Nanobody substitutions against a Bacteroidota methyltransferase

The target was methylated-DNA--protein-cysteine methyltransferase from unclassified Bacteroidota.

Target sequence: MKVQVFEKAYFKSPIGLLELRGSSKGISKIIFLNESDVSDVDFDVVPECLQDCVNQFKEFFAGKRKEFNLLLDYKGSAFQCKVWKKILDIPYGKVLTYSELSEIVRNLDSIRAVASANSKNPIPIIIPCHRVVGVNHKLVGYLGGIWRKEWLLNFESGITQTTLF

Starting nanobody, numbered sequentially along the chain: QVQLVESGGGLVQAGGSLRLSCAASGSYEGFLGTGWYRQAPGKQRELVAAILLLGRTKYADSVKGRFTISRDNAKNTVYLQMNSLKPGDTAVYYCNLKAILDRDLESYWGQGTQVTVSS

In silico complex, binder last:
């Protein structure tokens, strides 16, 4: 039995503090944190395997990057990984419904399973589960709280001179 | 396409009040948020206030406590109540609406309404 070894880095974003986890195999997890939980973190200490991730997040939230170019090391069931791989294909500034995603992955009978897989996304933002919406484009839910999904969708809808909060 | 029509601007004395309205018409599939921006001559357009789909509001520090954004879903209209106006609030005020059309996240702008606050 092997112990999972990973490095950590932290990134302060408009949607809260992010804990980034990964190794030389790639990014494995992103966790939304409360700032009160990590008040003694040195944001300038970034492990080598996470430097590209931190830099790409800086560019993304500055509005200068729309696609991530990072090695990913996420784990899940075969079905979960299939769902997440298709979610990765959703372009910046576009959305799919759960129904549409279910037909791409398998069929409409899979909607509940697809929604479950979407809610268990280990690498939010980079795997853009916020771009999957419900009937009539309702936001339904989000792993890190629905307000973060709302923010990300408003951010990606295009702003010429100012960003949303 | 979405069309936004601002109204309610004008000339007002310092300390006075105005209420801006932004009526949205046209077709879009999903509302994401709406807000007011302003631009004074020679300056960059800045966010004044926003109200998002889930009802969260955001305000620029310079207007907090004086301005209130609200939405009437039945009239498809967003309002900006501006109280205790200052000469520094003088600008063209623009309405912005963010929505989904087809599979695209879209952002729409009105033509603007002038607000002038005299001392």
């Amino acid at each position: 039995m092997k112990v999972q070894v990973f490095e950590k880095a932290y990134f302060k974003s408009p949607i809260g503090l992010l804990e980034l986890r990964g190794s030389s195999k790639g990014i494995s997890k992103i966790i939304f944190l409360n700032e009160s939980d990590v008040s003694d973190v040195d944001f300038d200490v970034v492990p080598e395997c996470l430097q590209d991730c931190v830099n790409q997040f800086k560019e993304f939230f500055a509005g200068k990057r729309k696609e991530f170019n990072l090695l990913l090391d996420y784990k899940g069931s075969a079905f979960q990984c299939k769902v997440w791989k298709k979610i990765l294909d959703i372009p910046y500034g576009k959305v799919l419904t759960y129904s549409e995603l279910s037909e791409i992955v398998r069929n409409l009978d899979s909607i509940r399973a697809v929604a479950s897989a979407n809610s268990k996304n280990p690498i939010p933002i980079i795997i853009p589960c916020h771009r999957v919406v419900g009937v009539n484009h309702k936001l339904v839910g989000y792993l890190g709280g629905i307000w973060r999904k709302e923010w990300l969708l408003n951010f990606e809808s295009g702003i010429t001179q100012t960003t949303l909060f | 396409q979405v069309q936004l029509v601002e109204s309610g601007g004008g000339l007002v004395q310092a300390g006075g009040s105005l209420r801006l309205s932004c009526a949205a018409s046209g077709s879009y599939e999903g509302f994401l948020g709406t807000g007011w921006y302003r631009q004074a001559p020679g300056k960059q357009r800045e966010l004044v206030a926003a109200i998002l789909l889930l009802g969260r509001t955001k305000y620029a520090d310079s207007v907090k406590g004086r301005f209130t954004i609200s939405r009437d879903n039945a009239k498809n209209t967003v309002y900006l109540q501006m109280n205790s106006l200052k000469p520094g609030d003088t600008a063209v005020y623009y309405c912005n609406l963010k929505a989904i059309l087809d599979r695209d996240l879209e952002s729409y702008w009105g033509q603007g309404t002038q607000v002038t606050v005299s001392s």

All structures and outcomes here were computed, so each gain or loss reflects a modelled interface and not a laboratory measurement.

The first mutant was Y59K+R103Y. Binder Y59 in CDR2 had no consistent target contact, while R103 in CDR3 paired its backbone with target V95, lay against L96 and formed a salt bridge with E100. The result was a large predicted loss, and the nanobody could not be placed reliably. Removing the charge that paired with target E100 was a plausible cause, though neither substitution was tested alone.

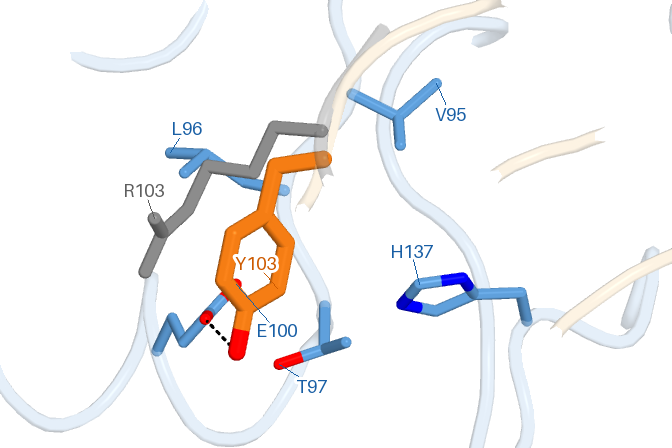
R103Y near target V95, L96 and E100, with the old side chain in gray, the new one in orange and target residues in blue. In every panel, a dashed line is a polar contact in that particular model; the text follows the consensus of the predictions, so the two can differ.

R56I replaced a CDR2 arginine that rested against target W147. It gave a predicted loss and no dependable binding geometry. Arginine can lay its flat, charged end over an aromatic ring, which the shorter, uncharged isoleucine probably could not imitate.

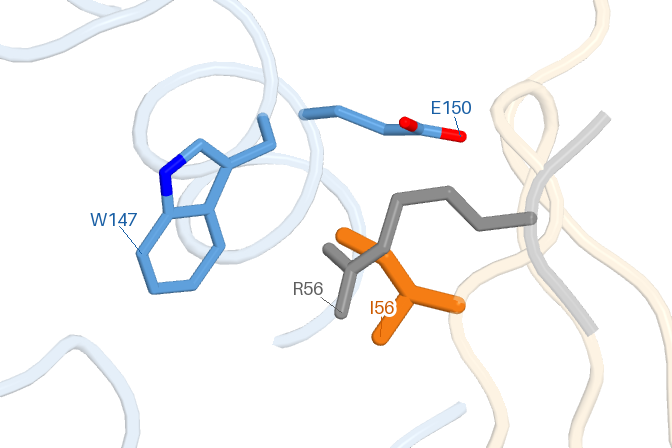
R56I beside target W147 and E150.

K58T+Y59E changed two CDR2 residues, of which K58 grazed target F165 and Y59 had no lasting partner. The prediction was essentially unchanged, and the parent sequence was kept. Neither new residue held a contact, suggesting that the original side chains had contributed little.

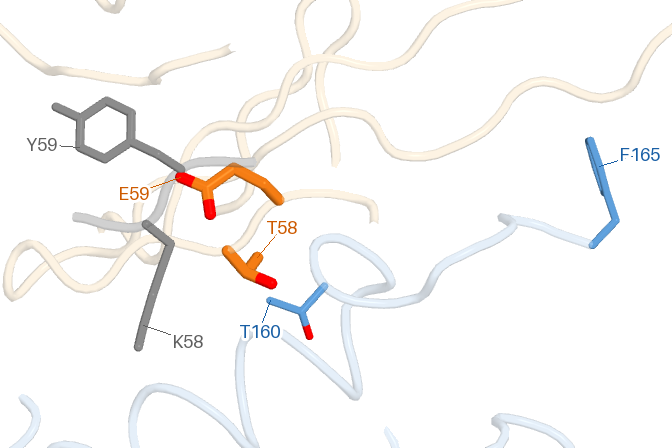
K58T+Y59E with target T160 and F165.

R56W put an aromatic ring in place of the arginine beside target W147. A predicted loss followed, with the complex left uncertain. Since both isoleucine and tryptophan fell short, hydrophobic surface alone seemed a poor replacement for arginine's charge and flexible reach.

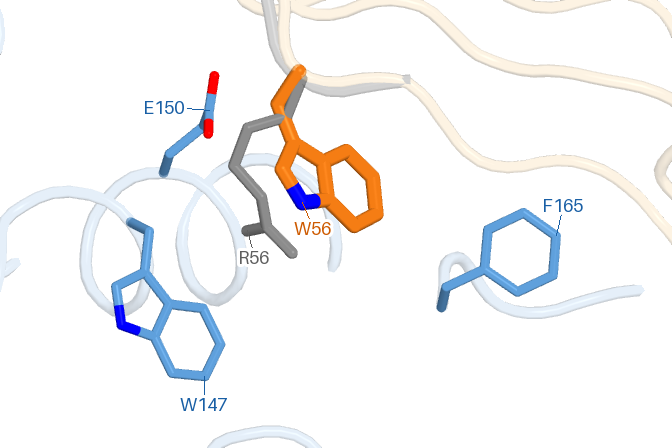
R56W laid onto the parent's pose, near target W147, E150 and F165.

D102K+L105I altered CDR3. Binder D102 only brushed target H137, whereas L105 made a backbone hydrogen bond with target G93 and nestled among G93, V95, L153, E156 and S157. The pair produced a predicted loss. No trustworthy arrangement emerged to show whether the charge reversal or the altered branching was responsible.

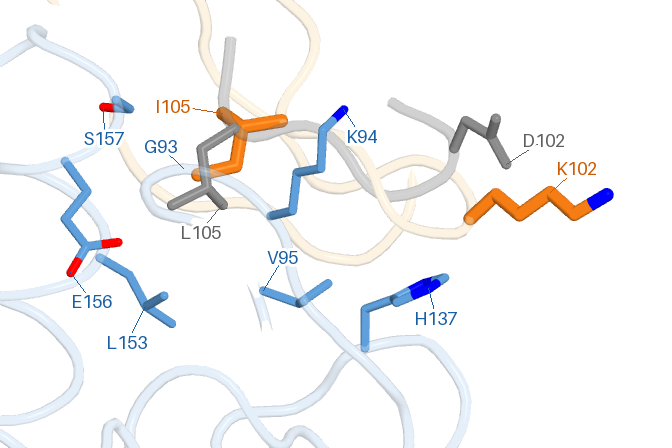
D102K+L105I among target G93, V95, H137, L153, E156 and S157.

G33S added a small polar side chain in CDR1, where glycine had only skimmed target N154. This was a predicted gain, and the mutant became the parent sequence. S33 hydrogen-bonded to target N154, and binder R56 acquired a salt bridge with target E150. The hydroxyl probably supplied a partner for the asparagine amide while needing little room.

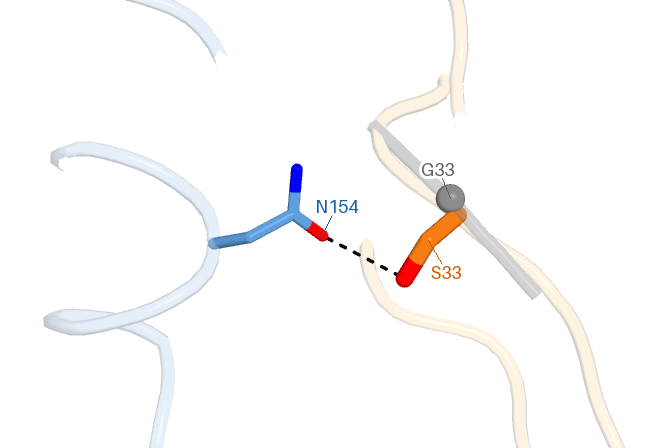
G33S next to target N154.

S33R+L54I replaced that serine, bonded to target N154, along with a CDR2 leucine that contacted target I146 and E150 and hydrogen-bonded to E150 through its backbone. The predicted loss was large, and the binding position became unclear. Arginine may have crowded the space that suited serine, although isoleucine could also have disturbed the loop at target E150.

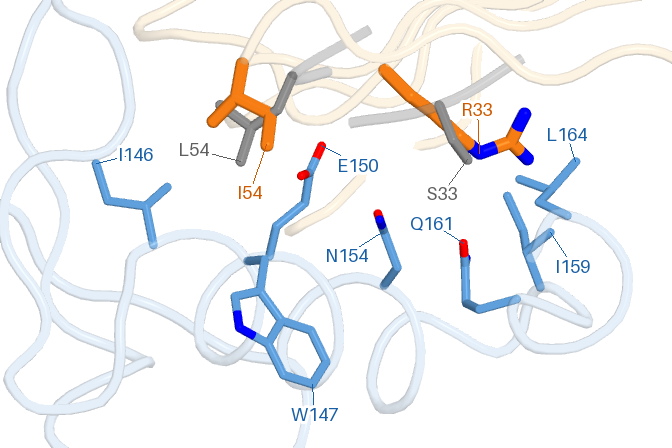
S33R+L54I with target I146, W147, E150 and N154.

R103K+L105F changed both CDR3 residues that paired with the target backbone: R103, at target V95 and salt-bridged to E100, and L105, at target G93 and close against L153. It brought a large predicted loss without a reliable complex. Keeping a positive charge at position 103 was not enough in this pair, perhaps because lysine lacks arginine's hydrogen-bonding geometry or because phenylalanine was too bulky.

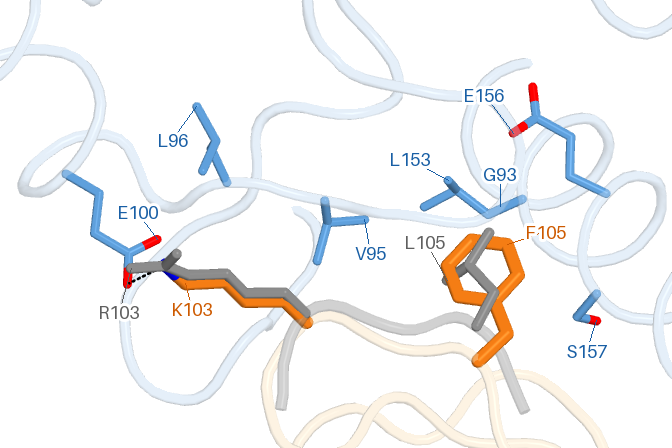
R103K+L105F near target G93, V95, E100 and L153.

D104K reversed the charge of a CDR3 aspartate that formed a salt bridge with target K94. This single substitution caused a large predicted loss. The nanobody had no well-defined placement, and the likely reason was that an attraction had become a repulsion between two lysines.

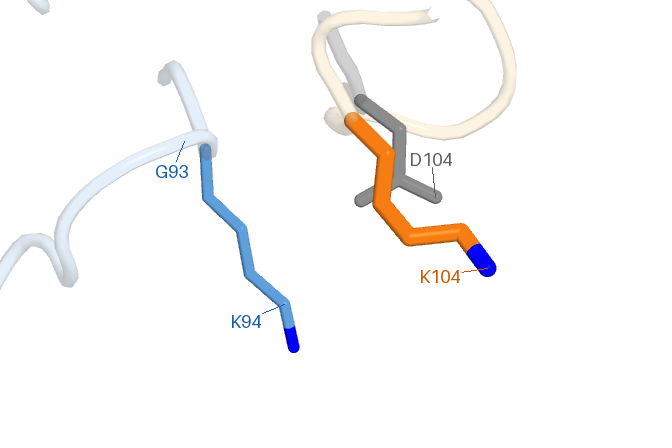
D104K beside target G93 and K94.

R103N+L105H put polar residues in place of the arginine paired with target E100 and the leucine seated against target V95 and L153. The outcome was a large predicted loss, with contacts too uncertain to read. Asparagine could not keep the salt bridge, and histidine probably suited the partly hydrophobic site poorly, but their effects were not separated.

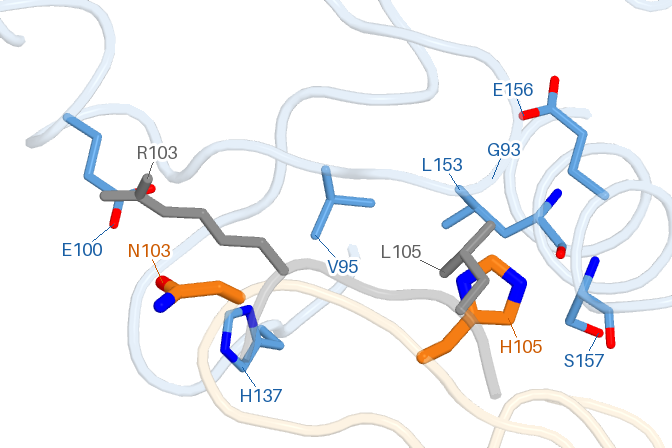
R103N+L105H laid onto the parent's pose, with target G93, V95, E100 and L153.

L32H exchanged a CDR1 leucine that leaned on target L153. A large predicted loss resulted, leaving no credible bound arrangement. A more polar, rigid ring was presumably a poor substitute in a contact between two leucines.

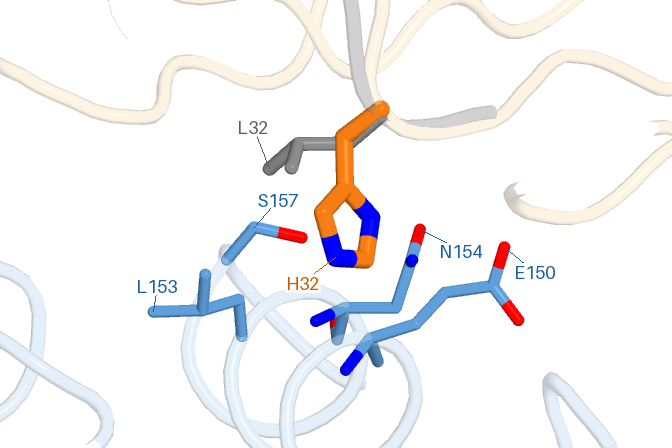
L32H superimposed on the parent's pose, near target E150, L153, N154 and S157.

E29D+L105W shortened a CDR1 glutamate lying against target H137 and enlarged the CDR3 leucine surrounded by target G93, V95, L153, E156 and S157. Together they gave a large predicted loss and an unresolved interface. Tryptophan may have overfilled the leucine's site, though the shorter reach of D29 could have contributed.

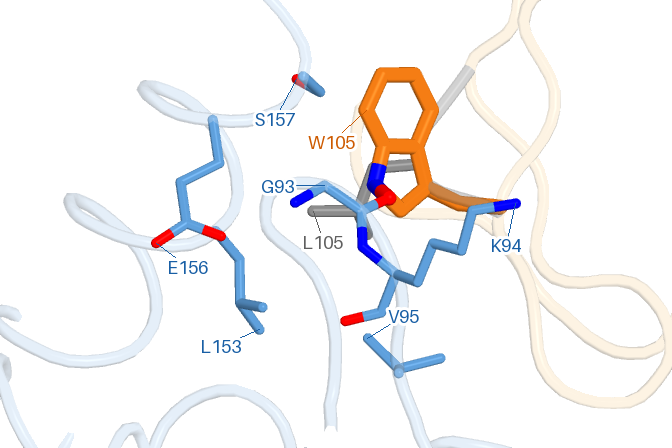
L105W among target G93, V95, L153, E156 and S157.

L52I moved the branch point of a CDR2 side chain that touched target E150 and F165 in the parent sequence. The predicted loss was large. No dependable contacts were available to explain it, but because size and hydrophobicity were preserved, side-chain shape appeared to matter here.

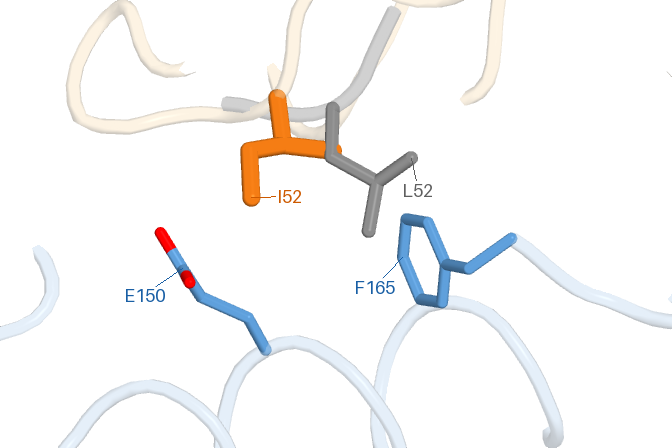
L52I with target E150 and F165.

K58Y replaced the CDR2 lysine, which by now rested against target F165. It yielded a predicted gain and was carried forward. Y58 kept that contact, binder D102 gained a backbone hydrogen bond to target H137, and binder R56 lost its salt bridge with target E150. An aromatic ring likely matched the phenylalanine better than lysine did, whereas the short threonine tried earlier had held no contact.

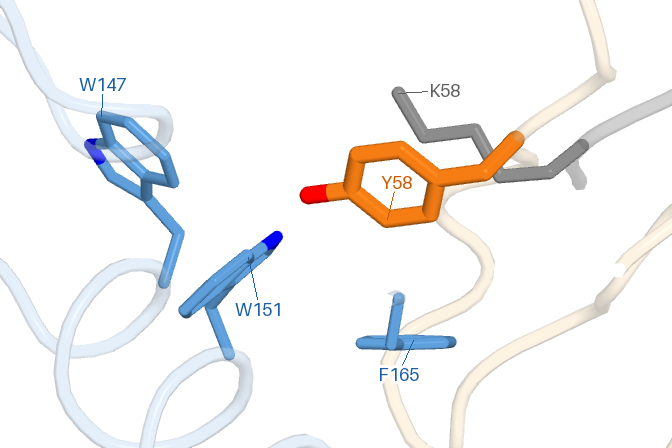
K58Y near target W147, W151 and F165.

R56T+L105F changed the arginine against target W147 and the leucine whose backbone bonded to target G93. This mutant showed a large predicted loss. T56 left target W147 and only grazed E150, while F105 kept the leucine's neighbors but lost the backbone bond. Elsewhere, binder E29 and L54 picked up target N136 and W147, respectively, and binder K98 lost target N154. The ring may have pushed CDR3 out of position, although replacing R56 had also been costly by itself.

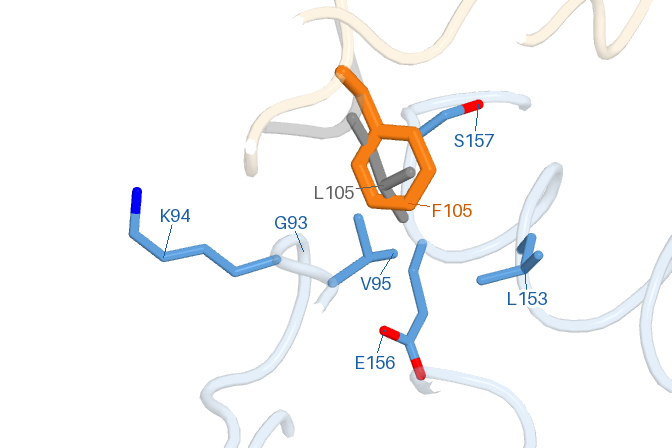
L105F amid target G93, V95, L153, E156 and S157.

D104W+L105I replaced the aspartate salt-bridged to target K94 and the adjacent leucine at target G93, V95 and L153. The pair delivered a predicted gain and entered the parent sequence. W104 lay across target P91, G93 and K94, while I105 kept the leucine's contacts and added a backbone hydrogen bond with target G158. Binder I100 gained contact with target V95, and binder R103 traded target L96 for K94. The contacts of binder Y58 with target F165 and binder D102 with target H137 dropped away.

The salt bridge at position 104 was thus dispensable, probably because tryptophan could cover the proline and the lysine's hydrocarbon stem without the repulsion expected of D104K. L105I had also appeared in a predicted loss, alongside D102K, so its own effect remained unknown and the gain belonged to the pair.

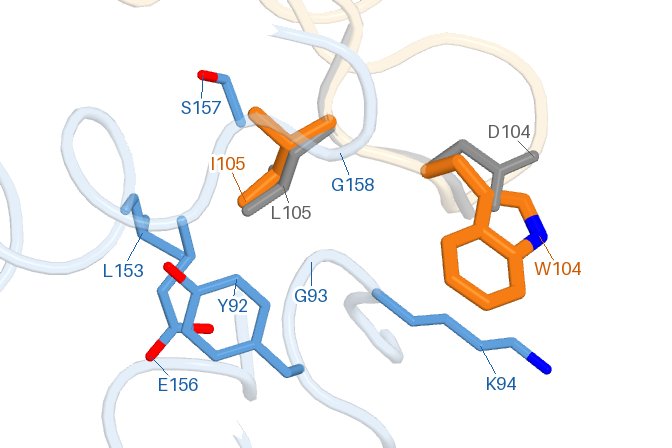
D104W+L105I with target G93, K94, L153, S157 and G158.

L53R+D102N changed a CDR2 leucine that touched target L139 and hydrogen-bonded through its backbone to E150, plus a CDR3 aspartate then without a stable partner. A predicted gain followed, and both substitutions were kept. R53 retained the bond to target E150 and added one to the backbone of H137, while N102 made no persistent contact. Binder R103 gained packing against target V95, and binder L32 lost its contact with target L153. Arginine's reach to a backbone acceptor was a plausible reason, but removing the charge at position 102 might also have helped.

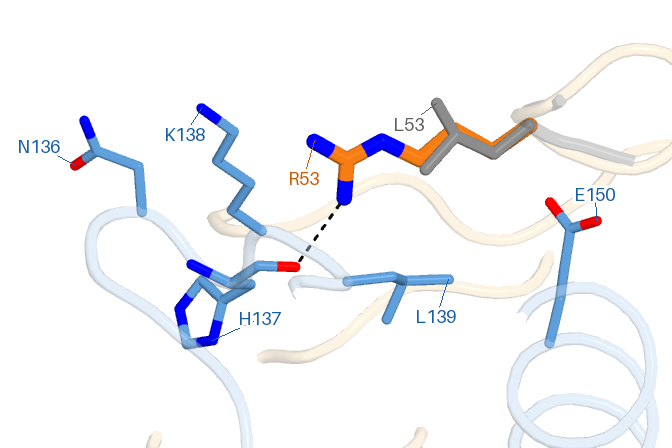
L53R near target H137, L139 and E150.

I100M lengthened a CDR3 residue lying against target V95 and H137. It registered a predicted loss. Methionine touched the same residues, so the contacts did not explain the difference, although the stiffer isoleucine may have fitted more snugly.

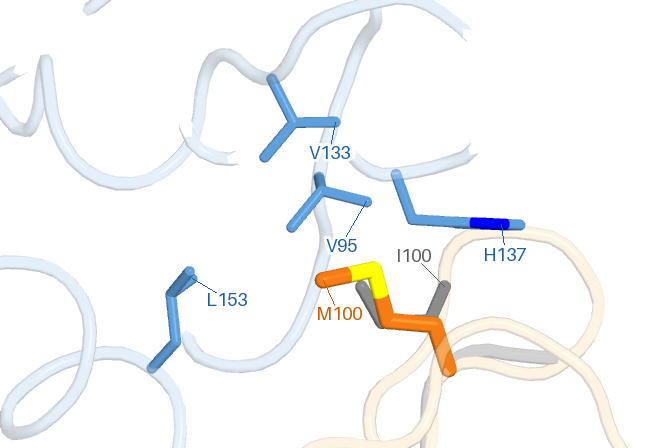
I100M beside target V95, V133, H137 and L153.

The best design carried G33S+L53R+K58Y+D102N+D104W+L105I, a large predicted gain over the start, with a confidently modelled interface.

Final sequence: QVQLVESGGGLVQAGGSLRLSCAASGSYEGFLSTGWYRQAPGKQRELVAAILRLGRTYYADSVKGRFTISRDNAKNTVYLQMNSLKPGDTAVYYCNLKAILNRWIESYWGQGTQVTVSS

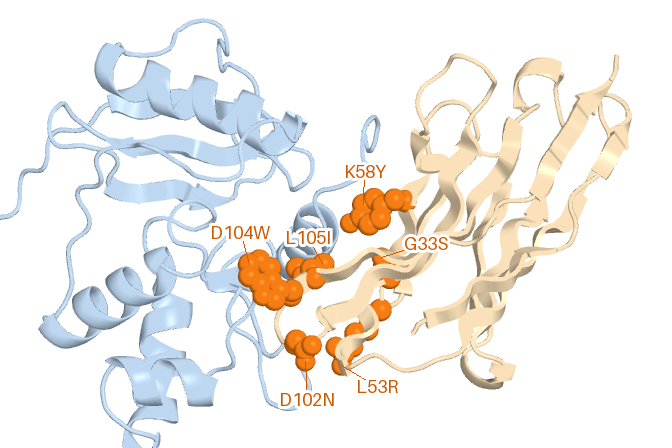
The whole final complex, with the target in pale blue, the binder in pale orange and side chains that differ from the start as orange spheres.

The predictions favored a CDR3 that paired its backbone with target V95 and G93 through binder positions 103 and 105. The preferred side chains were isoleucine at 100 against target V95 and H137, arginine at 103 for target E100, tryptophan at 104 over target P91 and K94, and a medium aliphatic residue at 105 against target L153. W104 was seen only together with I105.

Along the target helix running from I146 to S157, they favored leucine at binder positions 32 and 52, a small hydrogen-bonding serine at 33 for target N154, and arginine at 56 against target W147. Tyrosine at 58 touched target W151 and F165 in the final model. The backbones of binder R53 and L54 held target E150, with R53, introduced alongside N102, also reaching the backbone of target H137.

The predictions disfavored lysine at binder position 104, histidine at 32, isoleucine at 52, methionine at 100 and hydrophobic replacements for R56. Every mutant that replaced R103, put a ring at 105 or placed arginine at 33 also gave a large predicted loss, though each carried a second substitution that may have shared the cost.